Client: The target is the bromodomain of BAZ1A (UniProt Q9NRL2): GGVHELSAFEQLVVELVRHDDSWPFLKLVSKIQVPDYYDIIKKPIALNIIREKVNKCEYKLASEFIDDIELMFSNCFEYNPRNTSEAKAGTRLQAFFHIQAQKL

The starting antibody Fv is: VH: QVQLQESGPGLVKPSQTLSLTCTVSGGSIDSGYSWHWIRQHPGKGLEWIGSIHHSGRTDYNPSLKSLVTISADTSKNQFSLKLSSVTAADTAVYYCARGPYTSDHYYMDVWGQGTTVTVSS VL: DIQMTQSPSSVSASVGDRVTITCKASQSISSYVAWYQQKPGKAPEPLIYSASYLYSGVPSRFSGSGSGTDFTLTISSLQPEDFATYYCQQANSFPLTFGQGTKLEIK

Consultant: All structures and binding outcomes here are computational predictions, and none has been measured.

Client: Numbering each chain sequentially, what happens with heavy H to Y at positions 53 and 54, plus D to E at 104?

Consultant: The calculation slightly disfavors it, so the start remains the current lead. Heavy Y54 packs against target L71, S74 and E78 and hydrogen-bonds to N75 and the backbone of S74 and N75, where histidine only grazed the helix. However, heavy 53 loses its hydrogen bond to target S74, and heavy 104 its salt bridge to target R82. Those losses may outweigh the gain.

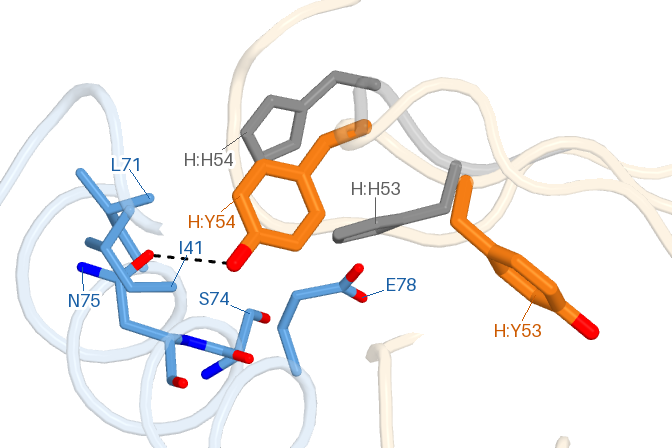
Heavy H to Y at 53 and 54 near target L71, S74, N75 and E78, with old side chains gray, new ones orange and target residues blue. Throughout, dashed lines are the polar contacts of just the one model drawn; some don't hold up in repeat predictions, and the text doesn't count them.

Client: What about heavy D to W at position 30, R to W at 57 and D to E at 104?

Consultant: This variant is strongly disfavored. It has no reliable pose, so its contacts cannot be read. Removing the salt bridge from heavy D30 to target K43 while adding bulky rings could contribute.

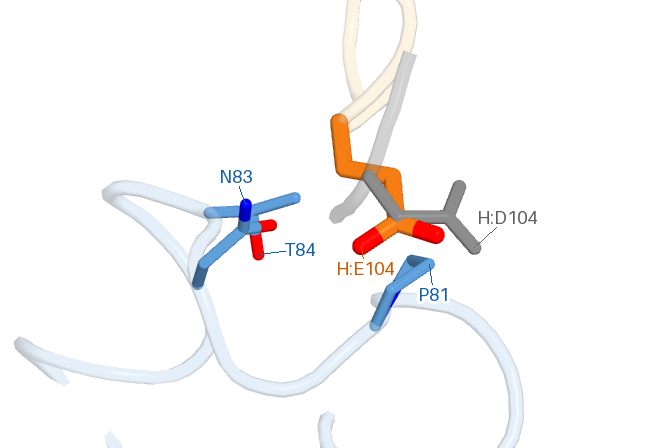
Heavy D to E at 104 near target P81, N83 and T84, with the old binder overlaid on the new pose.

Client: And heavy S to G at position 34, with H to Y at 53 and 54?

Consultant: The calculation has no real preference, and the current lead stays. Heavy Y54 again hydrogen-bonds around target N75, but heavy 53 lets go of target S74 and heavy D104 stops packing against target R82, possibly an even trade. Neither residue at heavy 34 holds a contact.

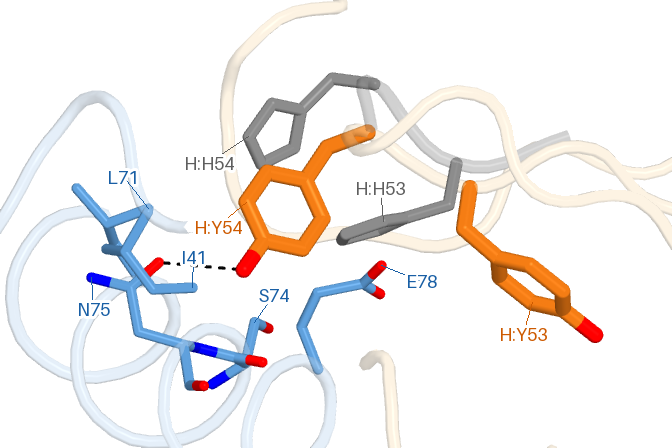
Heavy H to Y at 53 and 54 beside target L71, S74 and N75.

Client: Suppose heavy H to Y at positions 53 and 54 comes with R to K at 98 and S to A at 103?

Consultant: That combination is favored and becomes the current lead. Heavy Y54 lies against target L71, S74 and E78 and bonds to N75; a ring bearing a hydroxyl suits this partly greasy, partly polar surface. Heavy S55 and R57 gain a hydrogen bond and a salt bridge, respectively, to target E78. Heavy K98 gives up a faint touch on target D67, while heavy A103 stays against target F77 but cannot bond to T91. The tyrosines brought no net gain earlier, so their context seems to matter, though the contacts do not show why.

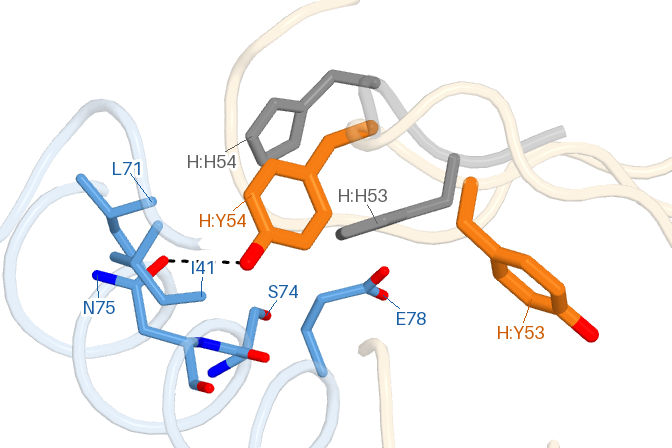
Heavy H to Y at 53 and 54 with target L71, S74, N75 and E78.

Client: How about heavy K to R at position 98 and A to S at 103, with light S to W at 50?

Consultant: It is disfavored and set aside. Heavy R98 brushes target D67, heavy S103 bonds to target T91 and R82, and light W50 reaches target A95 where serine made no contact. Only heavy D104's packing against target R82 is lost, so the contacts explain this poorly.

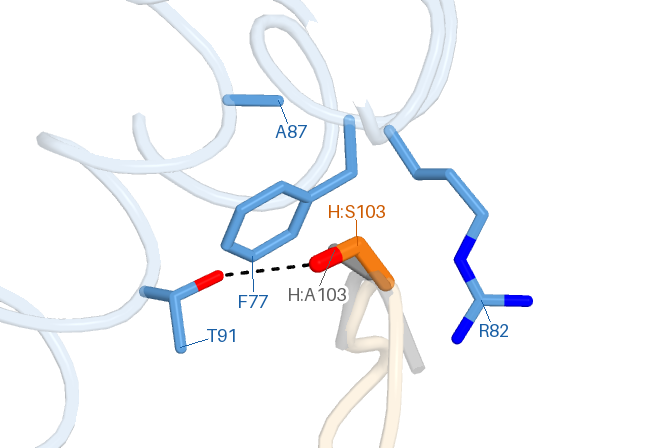
Heavy A to S at 103 among target F77, R82, A87 and T91.

Client: What does light Y to V at position 49 do alone?

Consultant: It is neither favored nor disfavored, so tyrosine stays. Valine cannot keep the hydrogen bond to target Q102, but new packing elsewhere, including heavy T102 against target Q94, may compensate.

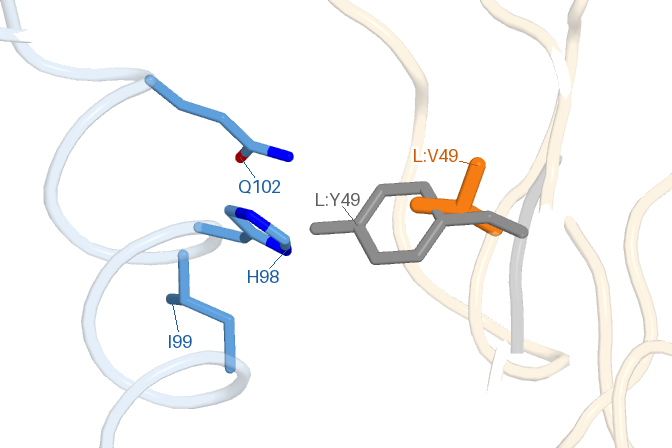
Light Y to V at 49 near target H98, I99 and Q102.

Client: And heavy S to Y at position 31, D to E at 59 and H to N at 105?

Consultant: The calculation favors this set, and all three pass into the current lead. Heavy S31 only skimmed target D67, whereas the larger tyrosine rests on D67 and L71. Heavy 59 remains out of contact, heavy 105 loses a marginal touch on target T91, and heavy Y107 gains a hydrogen bond to target H98. Covering the hydrophobic leucine is a plausible benefit, but no variant isolates it.

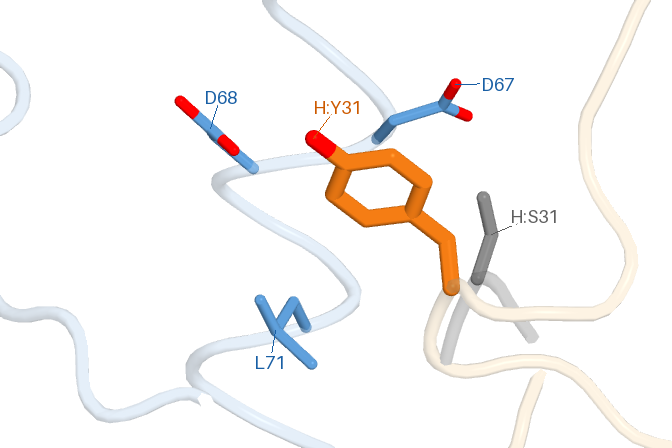
Heavy S to Y at 31 beside target D67, D68 and L71.

Client: What of heavy K to R at position 98 with A to T at 103?

Consultant: It comes out level and is not adopted. Heavy T103 keeps alanine's contact with target F77 and adds hydrogen bonds to T91 and R82, while heavy R98 grazes target D67. Lost backbone hydrogen bonds, from heavy D30 to target K43 and light L54 to target Q102, may offset that.

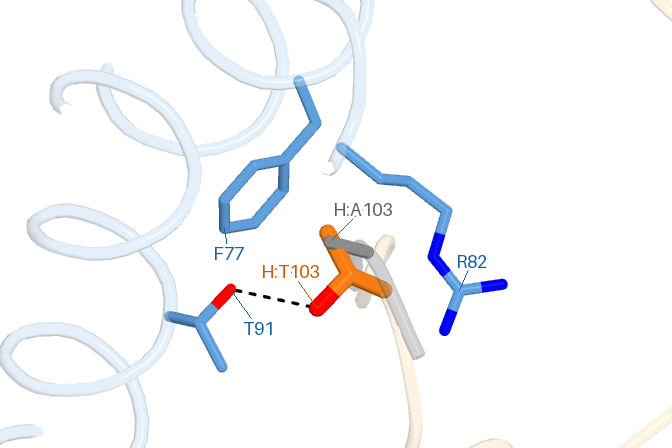
Heavy A to T at 103 with target F77, R82 and T91.

Client: How do heavy Y to S at position 54 and Y to N at 101 fare?

Consultant: The calculation is about indifferent, and both tyrosines remain. Heavy S54 loses the contacts with target L71, S74 and N75. Heavy N101 leaves target F77 but keeps hydrogen bonds to E78 and Q94 and adds one to S74. That might compensate, though the contacts hardly explain why shedding so much packing costs so little.

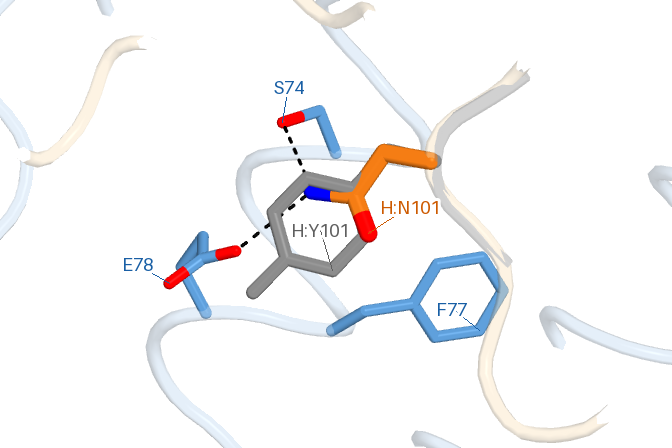
Heavy Y to N at 101 near target S74, F77 and E78.

Client: What about heavy S to T at position 34 with A to T at 103?

Consultant: The pair is heavily disfavored. No trustworthy pose emerges. Heavy S34 had no stable target contact, so a branched side chain there might act indirectly, through loop shape in this background.

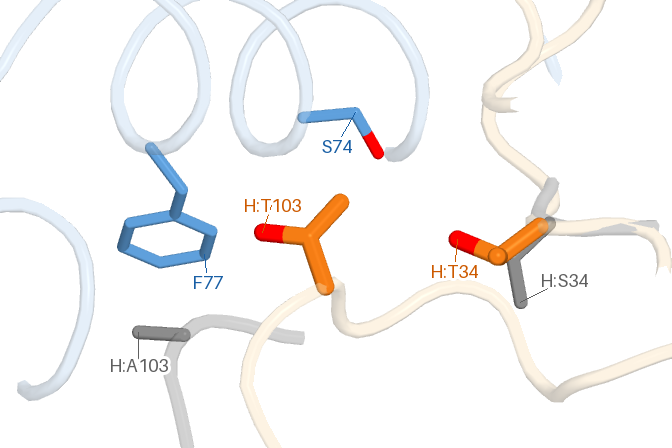
Heavy A to T at 103 and S to T at 34 near target S74 and F77, with the old binder overlaid on the new pose.

Client: And heavy G to H at position 27 with A to T at 103?

Consultant: This is roughly a tie, leaving the current lead in place. Unlike glycine, heavy H27 packs against and hydrogen-bonds to target D67, and heavy T103 again bonds to target T91 and R82. In a possible trade, heavy Y107 loses its bond to target H98, and heavy D30 its backbone bond to target K43.

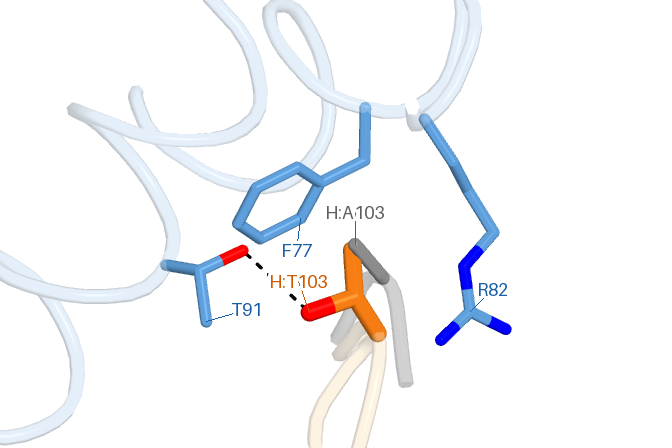
Heavy A to T at 103 beside target F77, R82 and T91.

Client: Suppose heavy S to T at position 34 and A to T at 103 come with light S to Y at 50?

Consultant: The calculation disfavors that by a wide margin. Again the binder cannot be placed with confidence. Neither serine held a target contact, and the threonine pair fared similarly without light Y50, which casts suspicion on that pair in this lead.

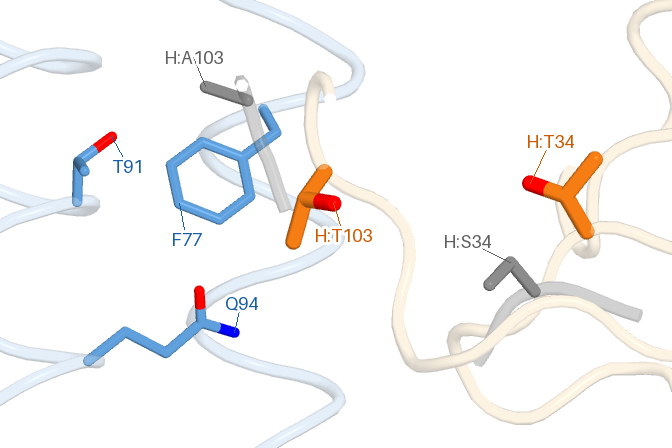
Heavy A to T at 103 and S to T at 34 with target F77, T91 and Q94.

Client: What about heavy G to H at position 27, K to R at 98 and A to T at 103, with light Y to H at 32?

Consultant: This variant is favored and takes over as the current lead. Heavy H27 engages target D67, which heavy R98 brushes, and heavy T103 offers a methyl suited to target F77 and a hydroxyl for T91. Heavy Y31 adds contacts with target K43 and D68. The bonds from heavy Y107 to target H98 and light L54 to target Q102 both survive, whereas each tied subset of these substitutions lost one. That may matter, but light 32 has no stable contact before or after, and no single substitution can take the credit.

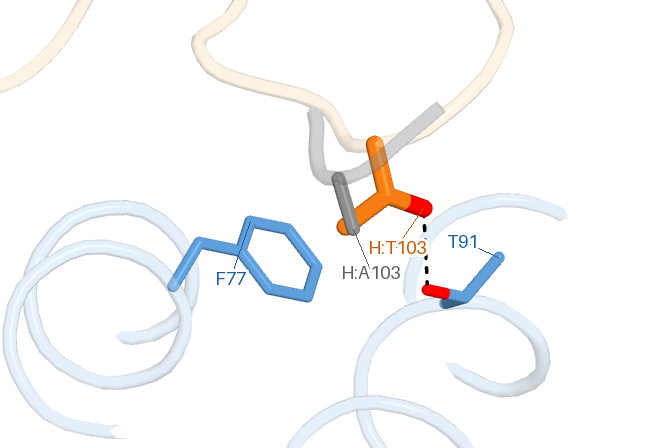
Heavy A to T at 103 near target F77 and T91.

Client: And heavy S to T at position 34 by itself?

Consultant: The calculation leans neither way, so serine stays. Neither residue holds a target contact. Since heavy T103 is present here too, the threonines are not inherently incompatible; the earlier penalty apparently depends on the surrounding sequence.

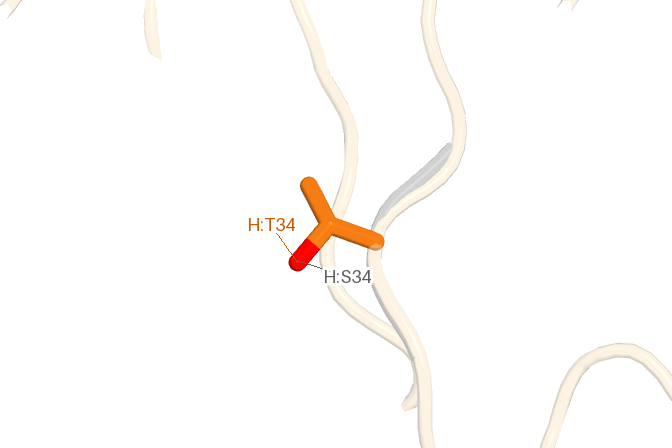
Heavy S to T at 34, with no target residue close enough to draw.

Client: What does heavy Y to N at position 54 do?

Consultant: It is sharply disfavored, and tyrosine is kept. Asparagine only skims target S74 and E78, losing the packing on L71 and the hydrogen bonds around N75. Heavy Y31 also loses contacts with target K43, D68 and L71, so the ring may support its neighbors in this lead. Serine was tolerated alongside heavy N101 in an earlier lead, however, so tyrosine is not a universal requirement.

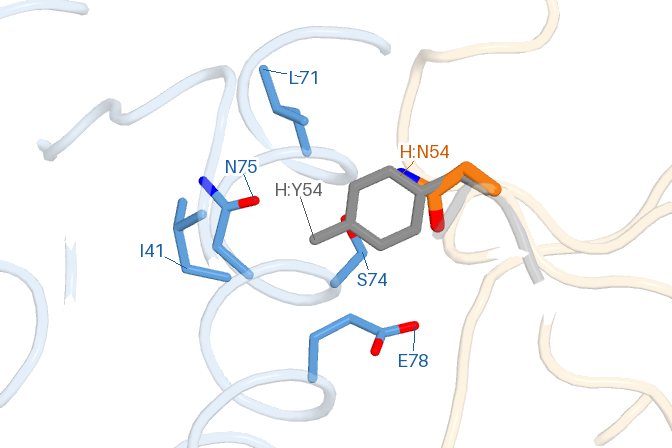
Heavy Y to N at 54 near target L71, S74, N75 and E78.

Client: Which design comes out best overall?

Consultant: The current lead, which is strongly favored over the start and has a confidently predicted interface. It carries heavy H27, Y31, Y53, Y54, E59, T103 and N105, plus light H32: VH: QVQLQESGPGLVKPSQTLSLTCTVSGHSIDYGYSWHWIRQHPGKGLEWIGSIYYSGRTEYNPSLKSLVTISADTSKNQFSLKLSSVTAADTAVYYCARGPYTTDNYYMDVWGQGTTVTVSS VL: DIQMTQSPSSVSASVGDRVTITCKASQSISSHVAWYQQKPGKAPEPLIYSASYLYSGVPSRFSGSGSGTDFTLTISSLQPEDFATYYCQQANSFPLTFGQGTKLEIK

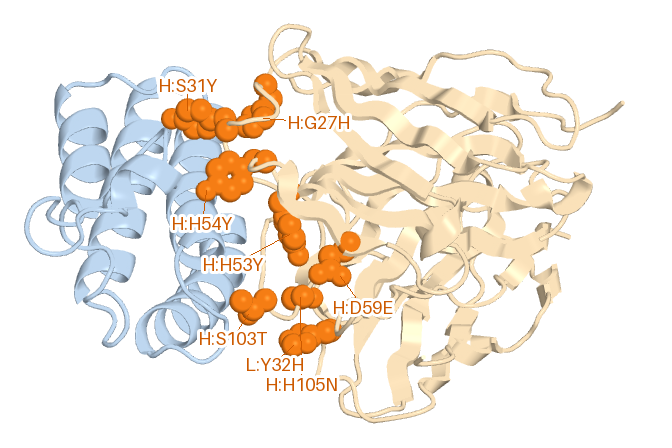
The whole final complex, with the target pale blue, the binder pale orange and side chains that differ from the start as orange spheres.

Client: So what does this target want from a binder?

Consultant: The predictions favor rings that both pack and hydrogen-bond along the target's acidic helix from D67 to E78, as heavy H27, Y31, Y33, Y54 and Y101 do. Complementary charges flank them: heavy D30 meets target K43, and heavy R57 meets target E78. A small side chain at heavy 103 fits target F77, with threonine also bonding to T91. Heavy Y107 and light Y49 and Y53 cover target H98, I99 and Q102, although light 49 tolerates valine.

The predictions argue against asparagine at heavy 54. They also suggest caution with tryptophans at heavy 30 and 57, glutamate at heavy 104 and large aromatics at light 50, each seen only in disfavored combinations. Threonine at heavy 34 offers no predicted gain and appears risky in some backgrounds.